Mutating a minibinder against a putative pre-16S rRNA nuclease

The target was a putative pre-16S rRNA nuclease from Candidatus Collierbacteria.

Target sequence: MNHKSKIYLSLDPGLSQIGVAISHEGKLTEPLTTLESHDLINQIKVLIKKYHPDVIVIGEPNSGPIKDMALVLHDEIKSVFSREIVLHPEDLSSQEATQKMVEGGMAKQRRQEGNHAAAAALILQDYLDIKS

Starting binder sequence: MSAALRAAMSRAMRSEDPDEGMAEFERAFEEYARRRGSRASSGRRARYLRLARSMIEDPDARRHPERDGLIDLFISLVEHLLSR

Here is the predicted structure of the unmutated complex.
């Protein structure tokens, strides 16, 4: 079986929204969408059914409540997703996306939404680069 | 349905005494779980309580401009855990 056929989704469990990115065959990573915090696991189920990912990559900060949140999210997704789930160290990905958007002069609200999906794409790209 | 639990978490994160805030939240969490008839394991429930404590005790989380979004995310996960 060709391992290049894998579909990857990444989740950045940020503050108010969860960024999502995708990569087909481990190639170019692309921001996909953002998820609202309400009814989160059902929204994730929809993405799983729609895209049939082989791997879900969850950003895991070094410390603090978002790290603990990432661990909880991992457990909950495991209950609805039987394939591979990876917790990937997140360091500056969200900060880099935020900084780039601020430097671009985007609207505050749009910057917040785009930041999470862009951060998810950076996390996924970092994961794929390491696994190469 | 989870408004009371969300309110308890919000109060806990604003409490001047994080230990008291956490104790108040834990009582609300257990009451909510009991009302829902949850079959979640004690280990899974303990992990959610540890997360709640880390949010309640973290000064940066308590004063963060998006604190309410973080609370909403946490409550959404709790609802999934306890509502089956």
């Amino acid at each position: 079986m060709n391992h290049k056929s894998k579909i990857y989704l990444s989740l950045d469990p940020g503050l108010s929204q969860i960024g999502v990115a995708i990569s087909h065959e481990g190639k170019l990573t692309e921001p996909l969408t953002t998820l609202e915090s309400h009814d989160l696991i059902n929204q994730i189920k929809v993405l799983i059914k729609k895209y049939h990912p082989d791997v879900i990559v969850i950003g895991e900060p070094n410390s603090g409540p978002i790290k603990d949140m990432a661990l909880v999210l991992h457990d909950e997704i495991k209950s609805v997703f039987s394939r591979e789930i990876v917790l990937h160290p997140e360091d500056l990905s969200s900060q880099e996306a935020t900084q780039k958007m601020v430097e671009g002069g985007m609207a505050k609200q749009r910057r917040q939404e785009g930041n999470h999906a862009a951060a998810a794409a950076l996390i996924l790209q970092d994961y794929l680069d390491i696994k190469s | 349905m989870s408004a009371a639990l969300r309110a308890a978490m919000s109060r806990a994160m604003r409490s001047e005494d994080p230990d008291e805030g956490m104790a108040e939240f834990e009582r609300a969490f257990e009451e909510y779980a009991r009302r829902r008839g949850s079959r979640a394991s004690s280990g899974r429930r303990a992990r959610y309580l540890r997360l709640a404590r880390s949010m309640i005790e973290d000064p940066d989380a308590r004063r963060h401009p998006e604190r309410d979004g973080l609370i909403d995310l946490f409550i959404s996960l709790v609802e999934h855990l306890l509502s089956r």

All structures and binding changes described here were predicted by a computational model, and none was observed experimentally.

The first mutant changed the binder's Leu77 to Arg, and predicted binding was far weaker. From helix 5, the leucine had rested against the target's Ile41, Met69 and Val72. With arginine, the binder could not be placed reliably, probably because a charged group was a poor match for that hydrophobic patch. The starting sequence remained the working design.

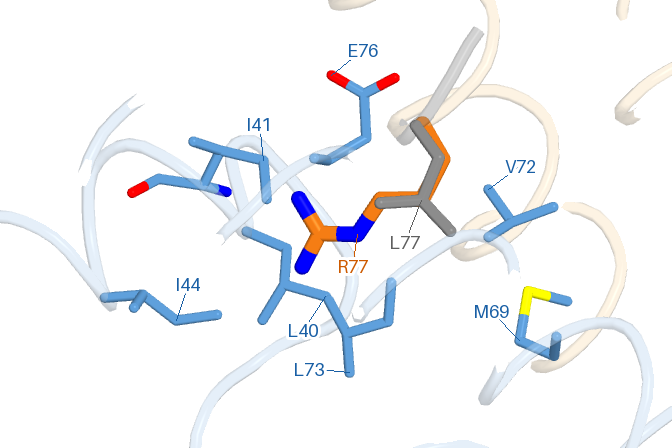
Leu77 to Arg is overlaid on the earlier pose, with the old side chain in gray, the new one in orange, and target residues including Ile41, Met69 and Val72 in blue. Only one of the repeated predictions is pictured each time, with dashes for its possible hydrogen bonds; the text follows the consensus of the predictions, so the two can differ.

Changing Arg47 to Ile and Leu51 to Tyr, both in binder helix 3, was computed to be unfavorable. Arg47 had formed a salt bridge with the target's Asp75, whereas isoleucine found no lasting partner. Leu51 had touched the target's Asp68, Met69 and Val72, but tyrosine kept only Val72. The ring may have been too bulky, although either mutation could have been responsible, and both were dropped.

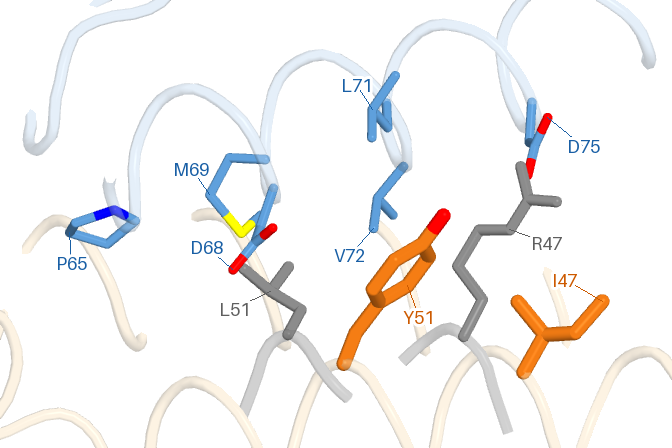
Arg47 to Ile and Leu51 to Tyr are shown with target residues including Asp68, Met69, Val72 and Asp75.

Tyr48 to Ala in helix 3, together with Ala61 to Leu in helix 4, gave higher predicted affinity. Removing the tyrosine cost its contact with the target's Val72 and its hydrogen bond to the target's Glu76. Leucine, however, settled against the target's Pro65, which alanine had only grazed. That nonpolar contact may have outweighed the loss, and the double mutant became the working design.

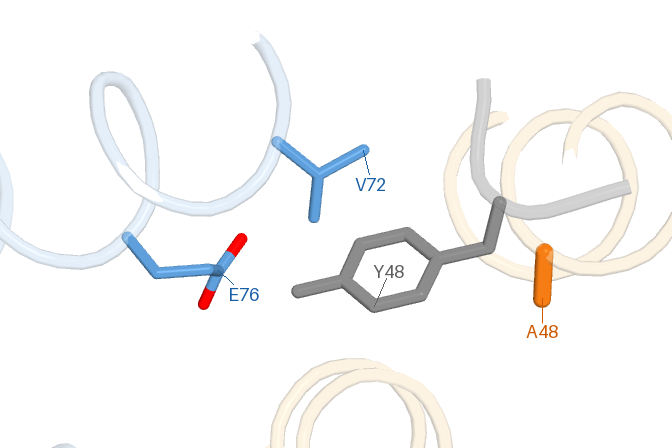
Tyr48 to Ala is shown beside the target's Val72 and Glu76.

A helix 5 mutant combining Gly69 to Ala and Leu81 to His was inferior by the score. Alanine reached the target's Ser16, and histidine added a hydrogen bond to the target's Glu76, but the binder's Arg44 lost its salt bridge to that glutamate. One polar interaction may simply have displaced another. Neither mutation was kept.

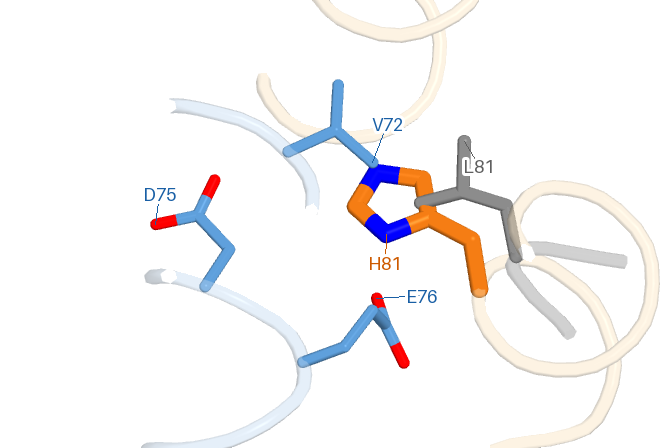
Leu81 to His is shown with the target's Val72, Asp75 and Glu76.

Asp58 to Ile, in a binder loop, was strongly disfavored by the calculation. Both side chains lay against the target's Pro65, and no contact was lost elsewhere, so the contacts did not explain the result. The aspartate stayed.

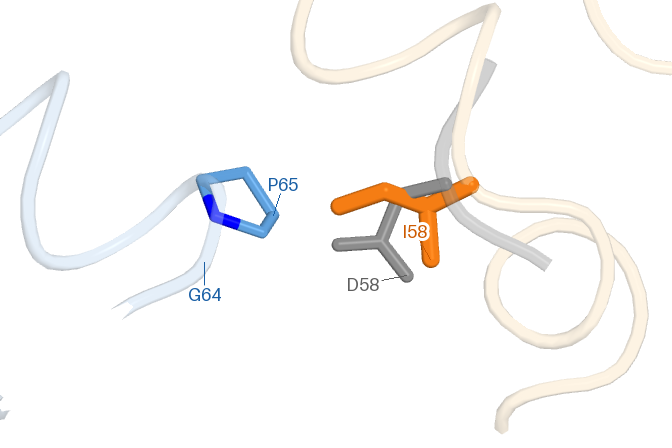
Asp58 to Ile is shown near the target's Gly64 and Pro65.

With the binder's Arg47 changed to Asp, predicted binding was stronger. This was surprising, since the salt bridge to the target's Asp75 gave way to two neighboring negative charges. Elsewhere, the binder's Leu51 regained contact with the target's Val72, while its Leu61 and Leu70 engaged the target's Leu15, the latter through a backbone hydrogen bond. A small shift in the binder's seating may have paid for the repulsion. Asp47 was carried forward.

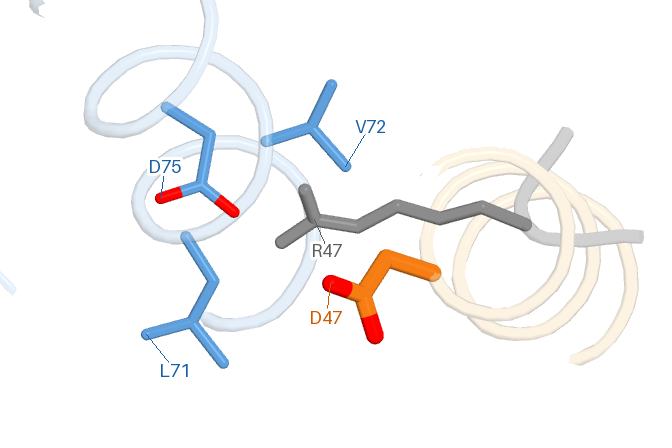
Arg47 to Asp is shown with the target's Leu71, Val72 and Asp75.

Leu51 to Ser, paired with the loop mutation Glu66 to Asp, made predicted affinity much lower. The leucine had covered the target's Asp68, Met69 and Val72, and the glutamate had hydrogen bonded to the target's Ser16. With both side chains shortened, no dependable bound arrangement emerged, and the pair was discarded.

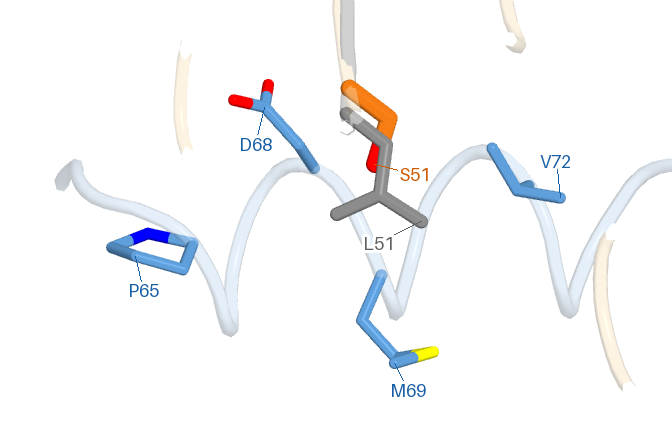
Leu51 to Ser is overlaid on the earlier pose among the target's Pro65, Asp68, Met69 and Val72.

Leu51 to Ser alone was also computed to be highly unfavorable, and the binder's placement was again uncertain. The serine was therefore enough to cause a large loss without the loop mutation. A small polar side chain presumably made a poor cover for the target's Met69 and Val72. Leu51 was retained.

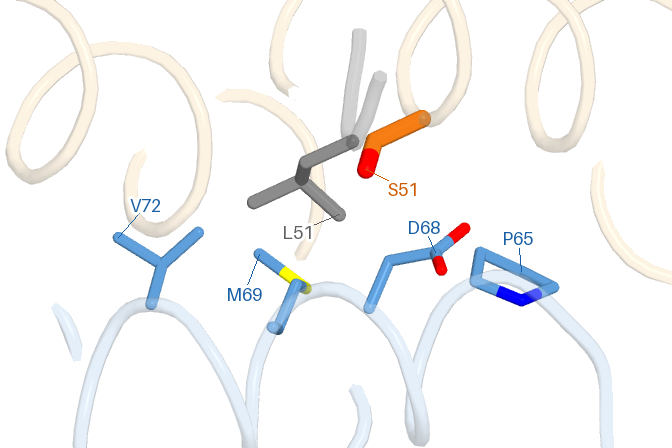
Leu51 to Ser is shown with the target's Pro65, Asp68, Met69 and Val72.

Arg50 to Phe and Met55 to Leu, both in helix 3, were together disfavored by the calculation. They turned marginal contacts with the target's Asp68 and Pro65, respectively, into closer ones. Meanwhile, the binder's Leu61 lost the target's Leu15, and its Leu77 lost the target's Leu40. The local gains seemed to come at a cost elsewhere, and the working design was unchanged.

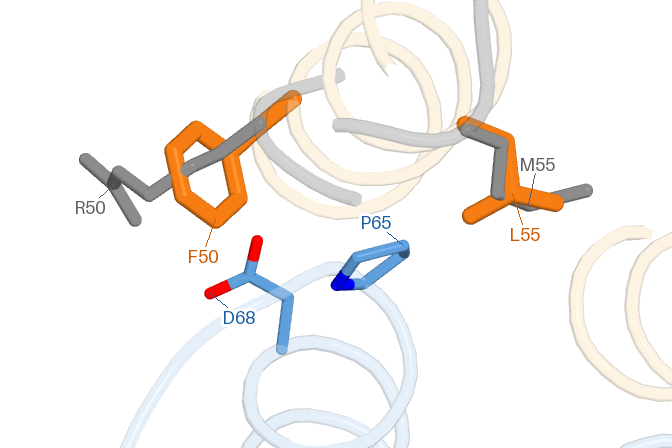
Arg50 to Phe and Met55 to Leu are shown beside the target's Pro65 and Asp68.

The mutant carrying Ala48 to His and Leu73 to Met was superior by the score. Histidine restored contact with the target's Val72 and Glu76, the original tyrosine's partners. In helix 5, the flexible methionine kept leucine's contacts with the target's Ser16, Ser37 and Met69 and added Gln17, Ile18 and Leu40. Either change could have explained the gain, and both entered the working design.

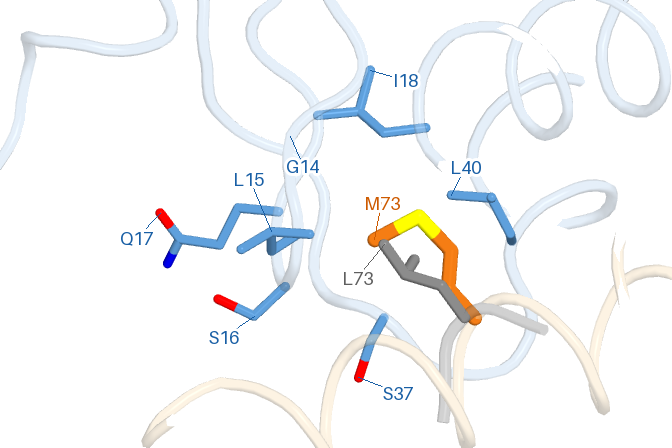
Leu73 to Met is shown among target residues including Ser16, Gln17, Ile18, Ser37 and Leu40.

Leu51 to Met with Ala61's replacement, Leu61, changed to Pro left predicted binding about the same. Methionine held the target's Asp68, Met69 and Val72, as might be expected of a hydrophobic side chain of similar size. Both binder positions lost contact with the target's Pro65, at no evident net cost. The two leucines were kept.

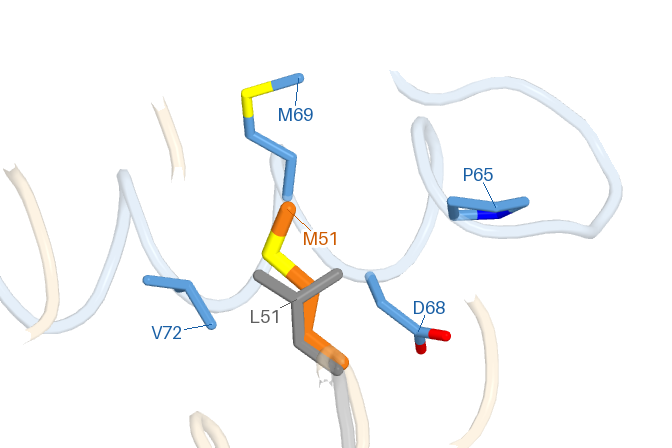
Leu51 to Met is shown against the target's Pro65, Asp68, Met69 and Val72.

Reverting the binder's Met73 to Leu made little difference to predicted affinity. Leucine retained the target's Ser37, Leu40 and Met69 while giving up Ser16, Gln17 and Ile18. Methionine's extra reach thus appeared dispensable, which pointed to His48 as the likelier source of the earlier gain. The working design kept Met73.

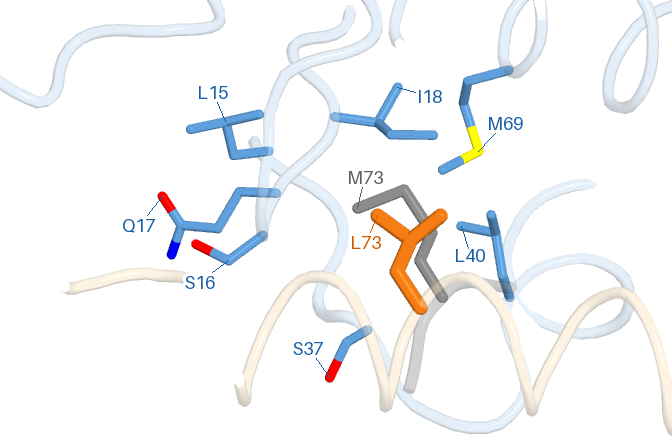
Met73 to Leu is shown with target residues including Ser16, Ile18, Ser37, Leu40 and Met69.

Leu77 to Ala and His80 to Tyr produced a mutant that was far inferior by the score. The leucine had spanned the target's Leu40, Ile41, Val72 and Glu76, and alanine only brushed the last two. Tyrosine stayed against the target's Ile41 but hydrogen bonded to its Ser79 instead of Glu76. Lost hydrophobic packing at position 77 was a plausible cause, in keeping with the arginine result, though the tyrosine may have contributed. Both were rejected.

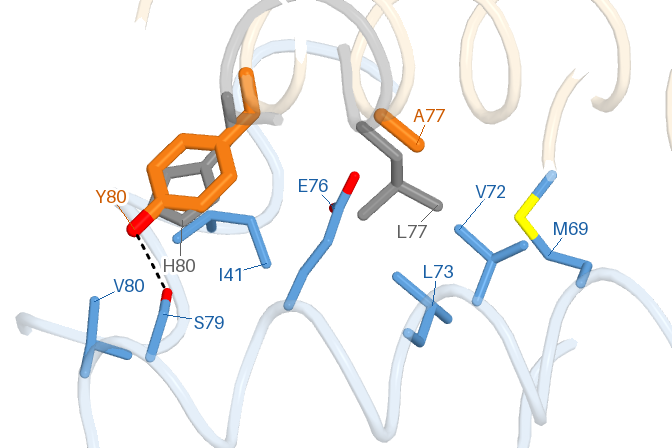
Leu77 to Ala and His80 to Tyr are shown with target residues including Ile41, Val72, Glu76 and Ser79.

Asp47 to Arg combined with Leu70 to Phe was favored by the calculation. Arginine recovered its salt bridge to the target's Asp75. In helix 5, phenylalanine preserved the backbone hydrogen bond to the target's Leu15 and extended over its Pro65, Ile66 and Met69, a nonpolar surface suited to an aromatic ring. Since aspartate had earlier outranked arginine at position 47, the ring was the likelier contributor, but it was not tested alone. Both mutations were adopted.

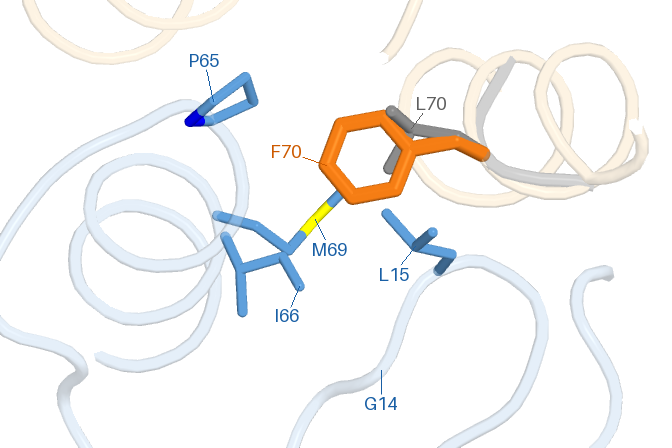
Leu70 to Phe is shown among the target's Gly14, Leu15, Pro65, Ile66 and Met69.

Asp72 to Ile and Leu81 to Lys, in binder helix 5, were jointly computed to be neutral. Isoleucine added contact with the target's His38. Lysine formed a salt bridge with the target's Glu76, but the binder's Arg44 lost its own, suggesting an even exchange. Neither mutation was carried forward.

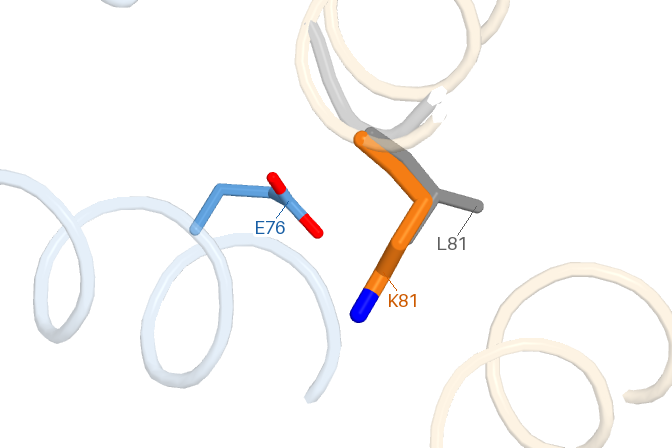
Leu81 to Lys is shown next to the target's Glu76.

After Arg44 to Glu and Leu51 to Ala in helix 3, predicted binding was essentially unchanged. Position 44 lost its salt bridge to the target's Glu76, and the binder's Arg84 took over that role. Alanine touched only the target's Asp68, while the binder's Phe74 moved against the target's Met69. Such compensation, perhaps helped by Phe70, might explain why alanine was tolerated here when serine had not been earlier. The working design stayed as it was.

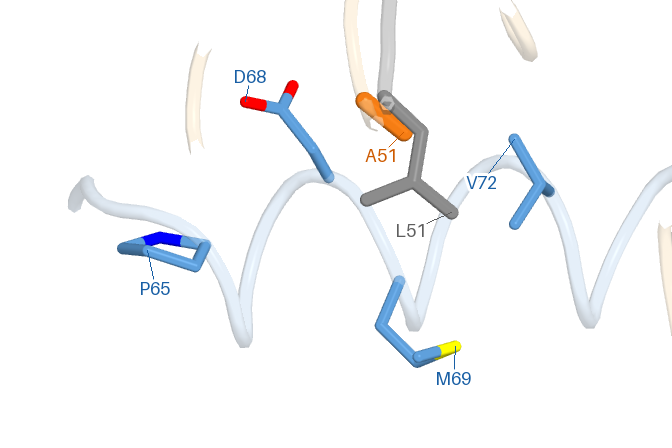
Leu51 to Ala is shown facing the target's Pro65, Asp68, Met69 and Val72.

Arg47 to Thr together with Arg50 to Glu gave much lower predicted affinity. Threonine could not maintain the salt bridge to the target's Asp75, and glutamate lost arginine's faint contact with the target's Asp68. Making helix 3 more negative beside these acidic residues may have hurt, but the earlier gain with Asp47 argued against a simple charge rule. Both arginines remained.

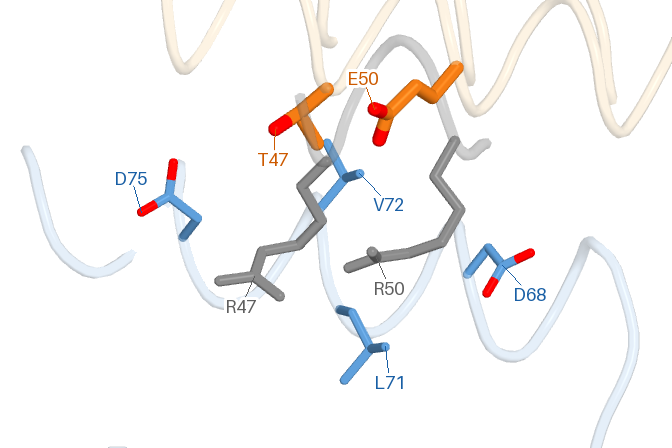
Arg47 to Thr and Arg50 to Glu are shown with the target's Asp68, Leu71, Val72 and Asp75.

Asp58 to Ile, now accompanied by Phe74 to Ala in helix 5, was about level with the working design by the score. Position 58 still rested on the target's Pro65, and position 74 only skimmed the target's Met69 with either side chain. The large penalty previously seen for Ile58 did not recur, for reasons the contacts did not reveal. The pair was not adopted.

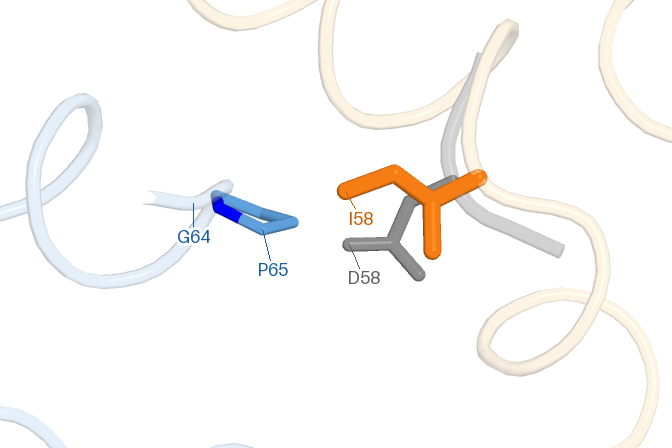
Asp58 to Ile is shown alongside the target's Gly64 and Pro65.

The best design overall differed from the start by Tyr48 to His, Ala61 to Leu, Leu70 to Phe and Leu73 to Met, with position 47 back at arginine. Its predicted binding was far stronger than that of the starting design, and its interface was modelled with confidence.

Final binder sequence: MSAALRAAMSRAMRSEDPDEGMAEFERAFEEYARRRGSRASSGRRARHLRLARSMIEDPDLRRHPERDGFIDMFISLVEHLLSR

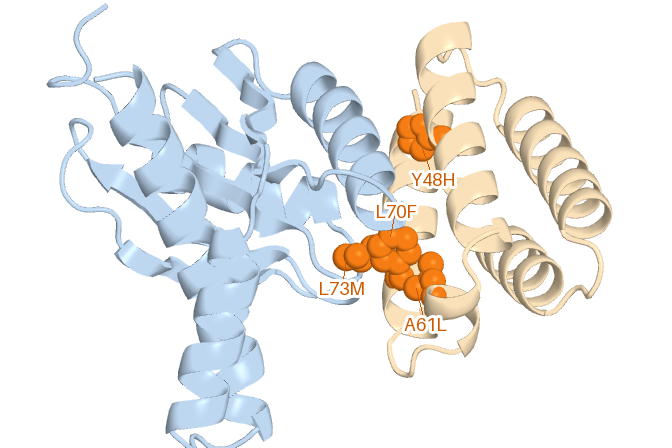
The final complex is shown with the target in pale blue, the binder in pale orange, and side chains that differ from the start as orange spheres.

Against this target, the predictions favored a hydrophobic center built from binder helices 3 and 5. Leu77 covered the target's Leu40, Ile41 and Val72, and Phe70 linked the target's Leu15 to its Pro65, Ile66 and Met69. Leucine or methionine served at binder positions 51 and 73. Leu61 arrived with a gain but later appeared replaceable.

Around that center, the favored design met the target's acidic helix with polar side chains: Arg44, His48 and His80 at the target's Glu76, Arg47 at its Asp75, and Ser54 at its Asp68. Individual salt bridges seemed negotiable, and offering Glu76 another partner from position 81 brought no gain.

The predictions argued most clearly against arginine at binder position 77 and serine at 51. Paired mutations also cautioned against alanine at 77, tyrosine at 51, and threonine at 47 with glutamate at 50, while isoleucine at 58 was risky in a way that depended on the surrounding sequence.